# Fitting a helical minibinder to a phage tail assembly chaperone

The starting design was an 87-residue helical minibinder that lay against a mostly helical face of its target, a tail assembly chaperone from an unclassified Caudoviricetes phage.

Target sequence, possibly one domain of the protein: MANAKTSPAAKPAGKTFNNPFDMFQTDKSKEQEGIVLNYSDVFWIQITRAGGSNDHYKRILTEKLKPFRRAIQTETIDEAASARLMREAVAEGIVLNWGTGRFPNGAGSIPSSPKSSFAGEPIPFSAENVAKVFEELPDLFNDVYEQANKVSLFRATETEGDAGN

Starting design: SREEKRERIRRIFRKFARNPKRFAGAMMFLFSLARIESPEKAESYLEQIEAALGAEDEERERKLREVFDEILDDEDFVDMLFEALND

Predicted complex (target, then binder):
């Protein structure tokens, strides 16, 4: 898994938490404008939180879940369809942009491999293309999804986490 | 009824416990709304599921069933999961 850090700038030394609100209150600006996942300065992905004030993602997820409800009720789970719908929901409701190199450079496209379905061409940002990249790169999808669900990344006092996978 | 709904969720959990890879997407979808509605509780349960997935073979299934039994005893969480499925 790529370990994403949101900023190369030096962290303030000795940041501490003084009360429960400092530890747990989220930063609405980060939830709405998003944070940036850096992948070794090769590319970056800007994401919003999967929850909190992100009503857009909740609405998209709810709509895509409707056909899955019948599969649950009849115990006829279509795993491939479930996985596809989840990739689409994340691409549409969580991912805001991507770019080549180091943020904010190269915004609007990422590089591809000649062996990928993109044939080595730069991939312009769109929800459709994000979902296609997630399908071809499931480990990237899992990382983006898990990062978007980490409340700590969107806290008002939290700096980027350094946990690798 | 609530018991019927709980039994449907239990059957999904049993399928996942036997074959986590095959039903991973279904579990991700089931928990996706829970992570929005009750993030702290959903994360706690998902951490337990992840820990259980680290075990091998029959021990993995046993540990997963233990976590799922705890989830199914949490009436408020089960109600939330079921309302998410009905919404």

The binder's helix 2 made most of the interface, setting M28, F29, L33 and I36 against a largely hydrophobic surface, while its R35 and E37 formed salt bridges with target E146 and K58. Helix 1 met target I72 and E75, and the backbone near the binder's C-terminus hydrogen-bonded to target R69.

All structures and outcomes here were computed, not measured in an experiment. Each mutant was built on the running best, initially the starting design, and compared with it.

## F29I, R35T and I36T

These changes all fell in helix 2. Binder F29 had nestled among target L61, K64, L65, F68, L85 and M86, R35 had paired with target E146, and I36 had rested on target G51, Y57 and K58.

The mutant was predicted to perform far worse than the running best and was dropped. It could not be placed reliably on the target. Shrinking two hydrophobic side chains while removing a charge probably gave up too much.

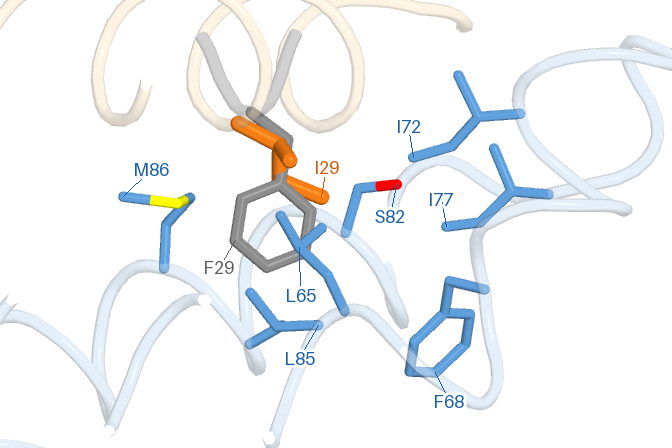
F29I, with the old side chain in gray, the new one in orange, and target residues including L65, F68 and M86 in blue. In every panel, a dashed line is a polar contact in that particular model; the text goes by what most predictions agree on, which may be fewer bonds.

## I36Q

Here binder I36 alone, which lay against target G51, Y57 and K58, became glutamine.

I36Q made predicted binding much weaker, so the starting design stayed. No dependable bound arrangement emerged. A polar amide is plausibly a poor match for a tyrosine ring and the hydrocarbon stem of a lysine.

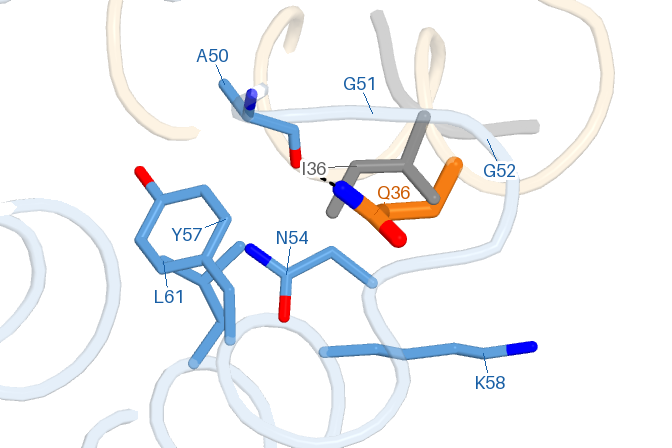
I36Q beside target G51, Y57, K58 and their neighbours.

## A84V

Binder A84, in helix 5, had hydrogen-bonded to target R69 through its backbone.

With valine there, the mutant was expected to roughly equal the running best in binding, and it was not adopted. V84 only grazed target L65 and R69, while binder A24 gained a backbone hydrogen bond to target E79. The extra methyl groups apparently found little to hold.

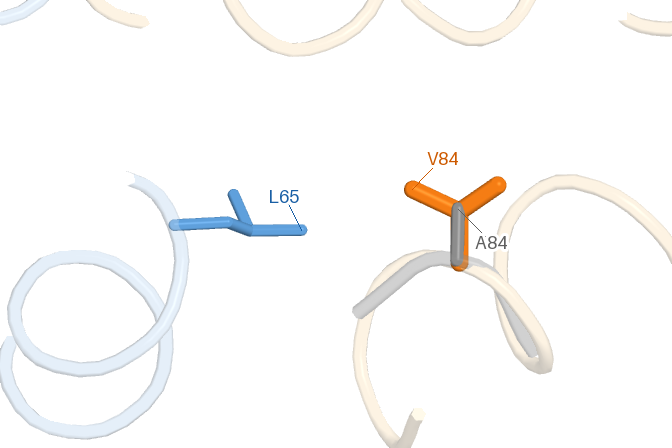
A84V near target L65.

## F23Y

This change added a hydroxyl to binder F23, a helix 2 residue that leaned on target I77.

Modelled binding was enhanced, and the F23Y mutant became the running best. The tyrosine kept the same partner. Elsewhere, binder A84 lost its hydrogen bond to target R69, and binder E43 came near the like-charged target E146. Neither shift looks helpful, so the contacts leave the gain unexplained.

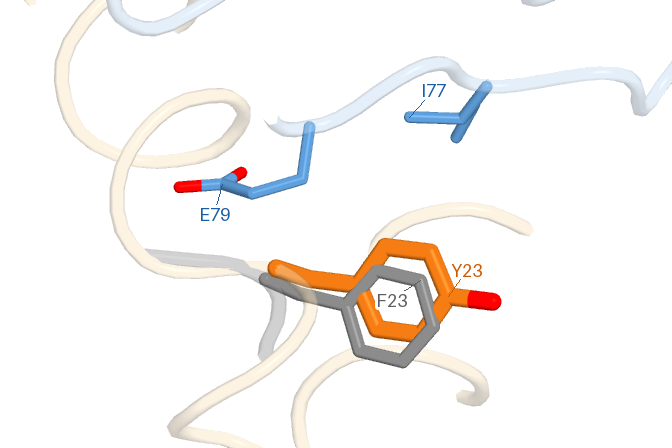
F23Y alongside target I77 and E79.

## F29A and R35V

Binder F29 had filled the hydrophobic patch around target L65, F68 and M86, while R35 had engaged target E146 and N149.

The prediction flagged this pair as probably far looser than the running best, and it was discarded. The binder shifted on the target, with A29 reaching only target M86 and V35 just brushing target G51 and N149. Lost packing, the lost salt bridge or both could account for the drop.

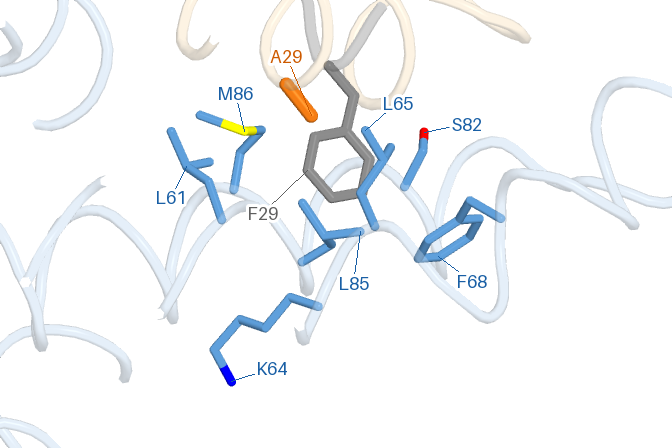
F29A amid target L61, L65, F68, L85 and M86.

## R22G

Binder R22, early in helix 2, had made only glancing contact with target E79.

The glycine mutant was computed to perform worse than the running best, so arginine stayed. G22 was just as marginal a contact. Hydrogen bonds appeared elsewhere, while binder F29 lost touch with target S82. These shifts offer no clear cause, though glycine's flexibility may have destabilized the helix.

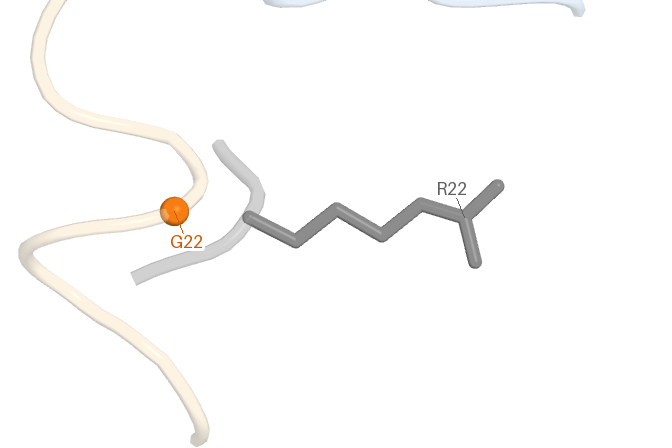
R22G, with no target residue close enough to be drawn.

## R35D

This change reversed the charge of binder R35, which had formed a salt bridge with target E146 and rested against target N149.

R35D made modelled binding far weaker and was rejected. The binder no longer settled into a trustworthy position. Aspartate would put a negative charge near the target's glutamate, probably turning attraction into repulsion.

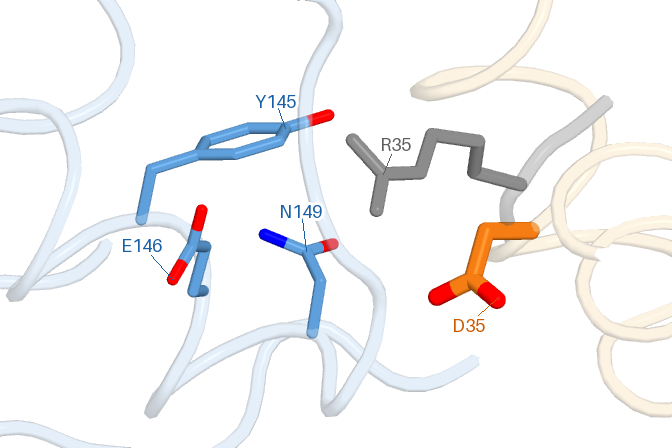
R35D facing target Y145, E146 and N149.

## I12L and A24P

Binder I12, in helix 1, had touched target I72, while A24, near the start of helix 2, had scarcely reached target E79.

Given both changes, the mutant was expected to surpass the running best in binding, and it took over, carrying F23Y with it. L12 now met target I77, and P24 sat against target E79. Binder R8 gained a salt bridge to target E75 and a hydrogen bond to the backbone of target Q73, and binder L30 reached target F68. Proline often suits a helix's first turn and may have steadied this one, but neither change was tested alone.

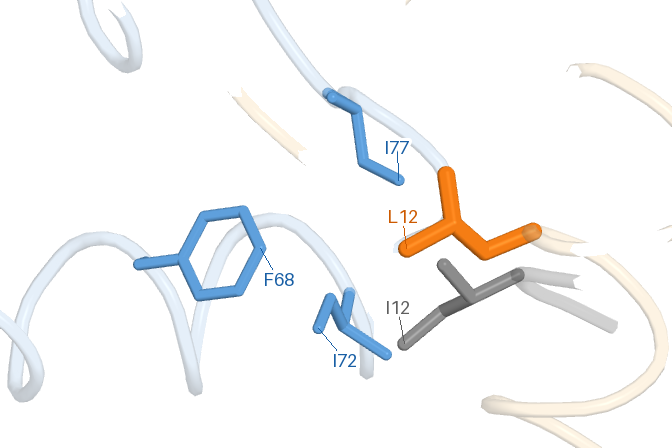
I12L near target F68, I72 and I77.

## L12Y and M28Y

Tyrosines replaced binder L12, which had touched target I77, and binder M28, which had tucked among target M86, F141 and Y145.

Predicted binding was diminished, and neither change was kept. Y12 stayed on target I77. Y28 retained target Y145 and hydrogen-bonded to target N142, but left M86 and F141. The new polar contact may not have repaid the lost hydrophobic ones, though Y12 could share the blame.

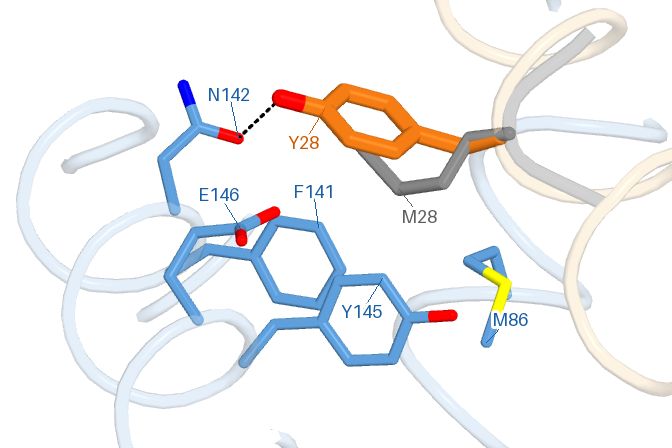
M28Y among target M86, F141, N142 and Y145.

## Y23F

Binder Y23, resting on target I77, went back to phenylalanine, now with L12 and P24 in place.

The reversion was predicted to be probably indistinguishable from the running best, so tyrosine remained. F23 still met target I77, and binder I36 picked up target K58. The hydroxyl seemed dispensable in this background, suggesting that its earlier advantage depended on context.

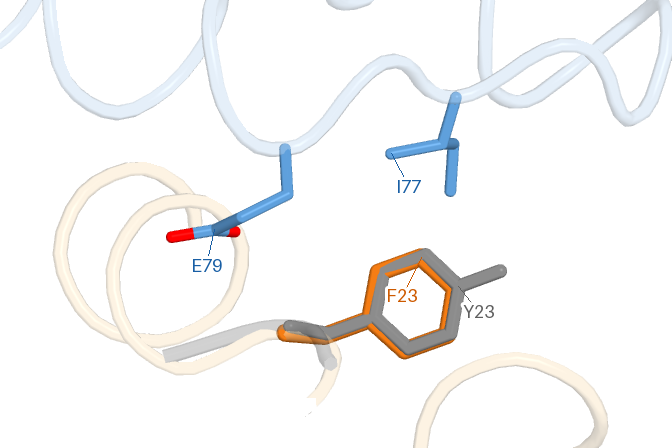
Y23F next to target I77 and E79.

## A84V with L12, Y23 and P24

In the running best, binder A84 again had its backbone hydrogen bond to target R69.

The valine mutant was predicted to perform about on par with the running best, and alanine stayed. This time V84 did settle against target L65 and F68, but the hydrogen bond disappeared. The gain and loss may have cancelled.

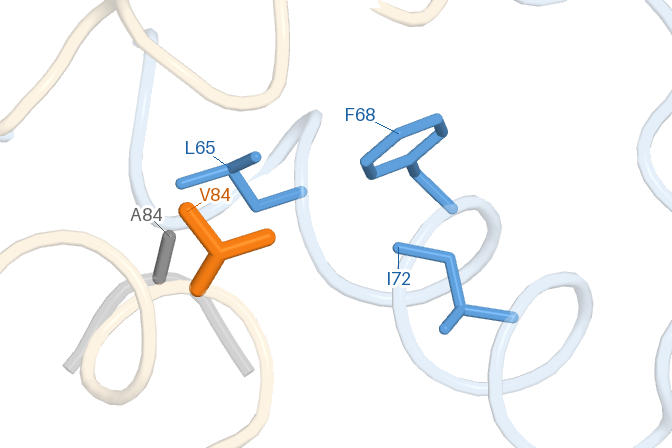
A84V with target L65, F68 and I72.

## R35M and A84I

Binder R35 had lain along target Y145 and N149 while pairing with target E146. Binder A84 had held target R69 through its backbone.

Together, the changes made computed binding much weaker and were dropped. M35 touched target V151 instead, and I84 only skimmed target L65 and R69. Methionine is long but uncharged, so the missing salt bridge is a likely cause, although A84I may have contributed.

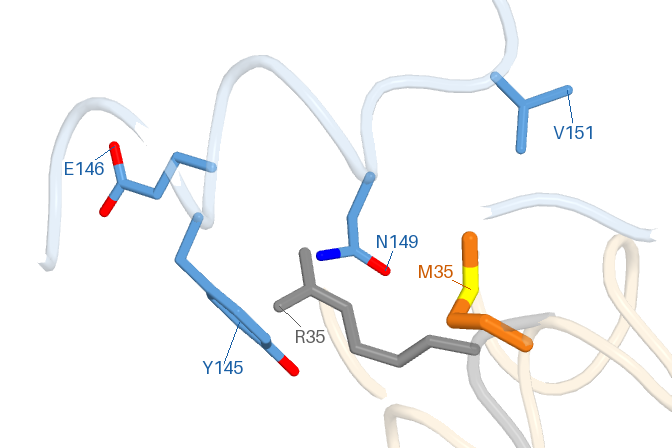
R35M near target Y145, E146, N149 and V151.

## L12Y and F29W

Both changes added bulk. Binder L12 had contacted target I77, and binder F29 had spanned target L61, K64, L65, F68, S82, L85 and M86.

This mutant was expected to fall short of the running best in binding and was set aside. Y12 reached target I72 as well as I77, but W29 lost target L61 and K64. Binder R8 also lost its salt bridge, and binder A26 left target F68. The larger side chains may have nudged their neighbours out of place.

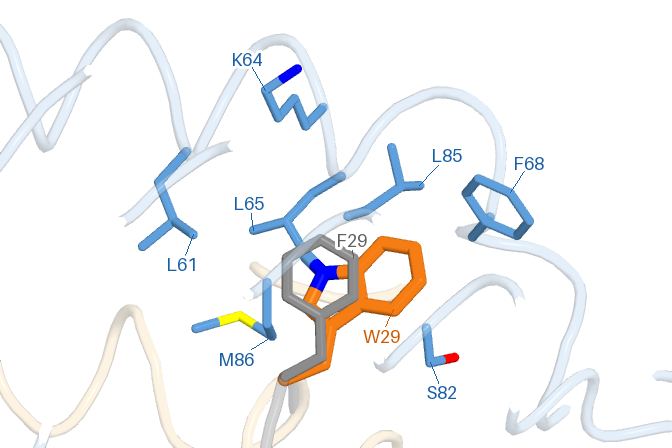
F29W surrounded by target L65, F68, S82, L85 and M86.

## R11F and M28H

Binder R11, in helix 1, had formed a salt bridge with target E75, while M28 had fitted against target M86, F141 and Y145.

Modelled binding was reduced, leaving the running best unchanged. F11 touched target E75 and I77 without a charge to offer, and H28 lost target F141. Binder R8 gave up its own bridge to target E75 too. Both the missing charge pairs and a more polar residue 28 could have hurt.

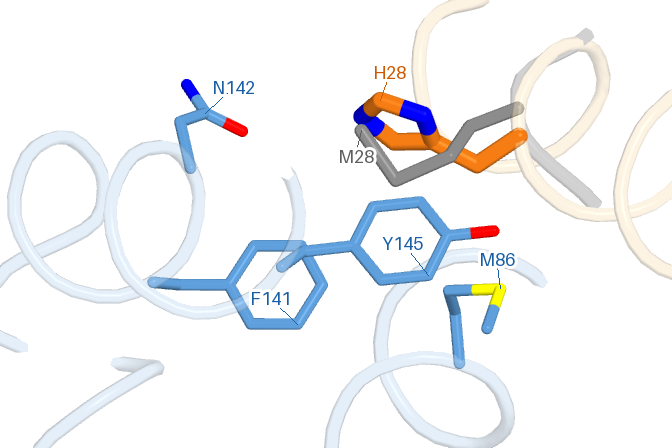
M28H beside target M86, F141, N142 and Y145.

## L12I and P24I

Isoleucine replaced binder L12, which had lain on target I77, and binder P24, which had pressed against target E79.

The prediction marked this mutant as probably looser than the running best, so L12 and P24 stayed. I12 touched both target I72 and I77, whereas I24 hardly reached target E79. That hints at a role for the proline, but the two positions had again changed together.

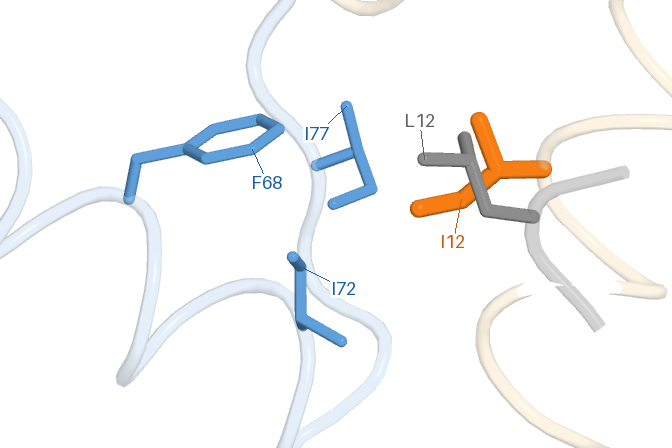
L12I close to target F68, I72 and I77.

## R8L and M28F

Binder R8, in helix 1, had rested on target I72 and Q73, hydrogen-bonded to the Q73 backbone and paired with target E75. Binder M28 had occupied the patch of target M86, F141 and Y145.

The mutant was predicted to perform worse than the running best and was not kept. L8 preserved the packing but neither polar interaction, and F28 touched only target M86. Those polar losses may have mattered, and a rigid ring may fit less well than flexible methionine.

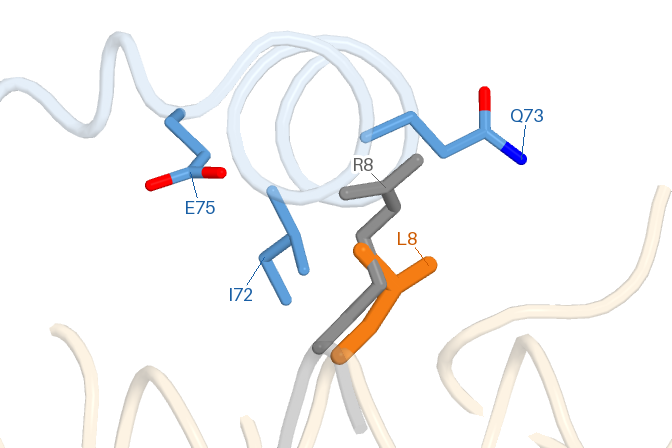
R8L opposite target I72, Q73 and E75.

## K15P and N86D

Binder K15, in helix 1, had no consistent target partner in the running best. N86, in the binder's terminal loop, had a backbone hydrogen bond to target R69.

The pair made predicted binding weaker and was discarded. P15 met target I77, D86 barely reached target R69, and binder R8 came away from target I72 and Q73. A proline within helix 1 may have distorted it, though the effect of N86D cannot be separated.

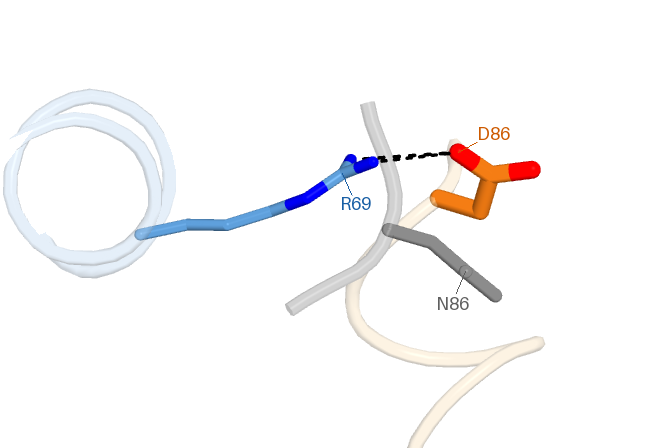
N86D near target R69.

## I9V, F29L and F82D

Binder I9, in helix 1, and F82, in helix 5, had made no lasting contact with the target. Binder F29 had occupied the hydrophobic patch around target L65, F68 and M86.

Given these changes, the mutant was expected to surpass the running best in binding, and it replaced it. L29 kept target L65, F68, S82, L85 and M86 while releasing L61 and K64. V9 and D82 found no steady partners. Binder K15, I36 and E83 gained contacts with target I77, K58 and R69 respectively, and binder R8 left target I72 and Q73. Leucine may fill the patch while letting its neighbours settle, but the other changes could have acted through the binder's fold.

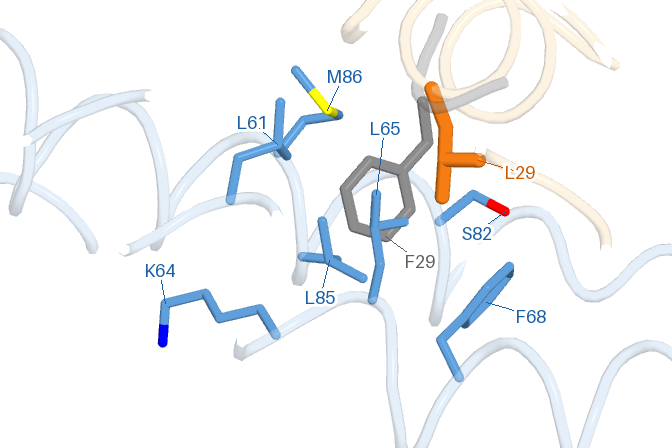
F29L among target L65, F68, S82, L85 and M86.

## The resulting design

The overall best carried I9V, I12L, F23Y, A24P, F29L and F82D. It was predicted to bind far better than the starting design, with a confidently modelled interface.

Final design: SREEKRERVRRLFRKFARNPKRYPGAMMLLFSLARIESPEKAESYLEQIEAALGAEDEERERKLREVFDEILDDEDFVDMLDEALND

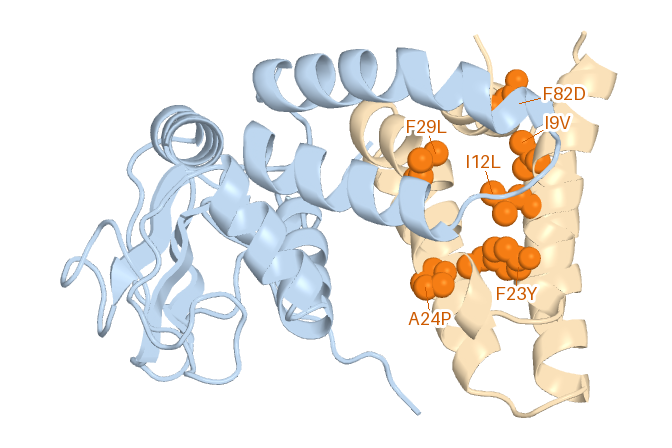
The whole final complex, with the target in pale blue, the binder in pale orange and side chains that differ from the start as orange spheres.

## What this target wants from a binder

The predictions favor a hydrophobic stripe along helix 2. It has flexible methionine at 28 for target M86, F141 and Y145, leucine or phenylalanine at 29 for the patch around target F68, and isoleucine at 36 for target Y57 and K58. Beside it, they favor arginine at 35, paired with target E146. Binder S32 and L33 on target L61, and the bridge from binder E37 to target K58, also belonged to the final interface but were never varied.

At the rim, the favored design gathers L12, K15 and an aromatic residue 23 around target I77, with P24 and the backbone of G25 and A26 meeting target E79. The helix 5 backbone holds target R69.

The clearest things to avoid, each tested alone, are aspartate at 35, glutamine at 36 and, less severely, glycine at 22. With less certainty, because they came in combinations, the predictions also disfavor uncharged residues at 35, rings at 28, tyrosine at 12, proline at 15, removal of the arginines at 8 and 11, and alanine, isoleucine or tryptophan at 29.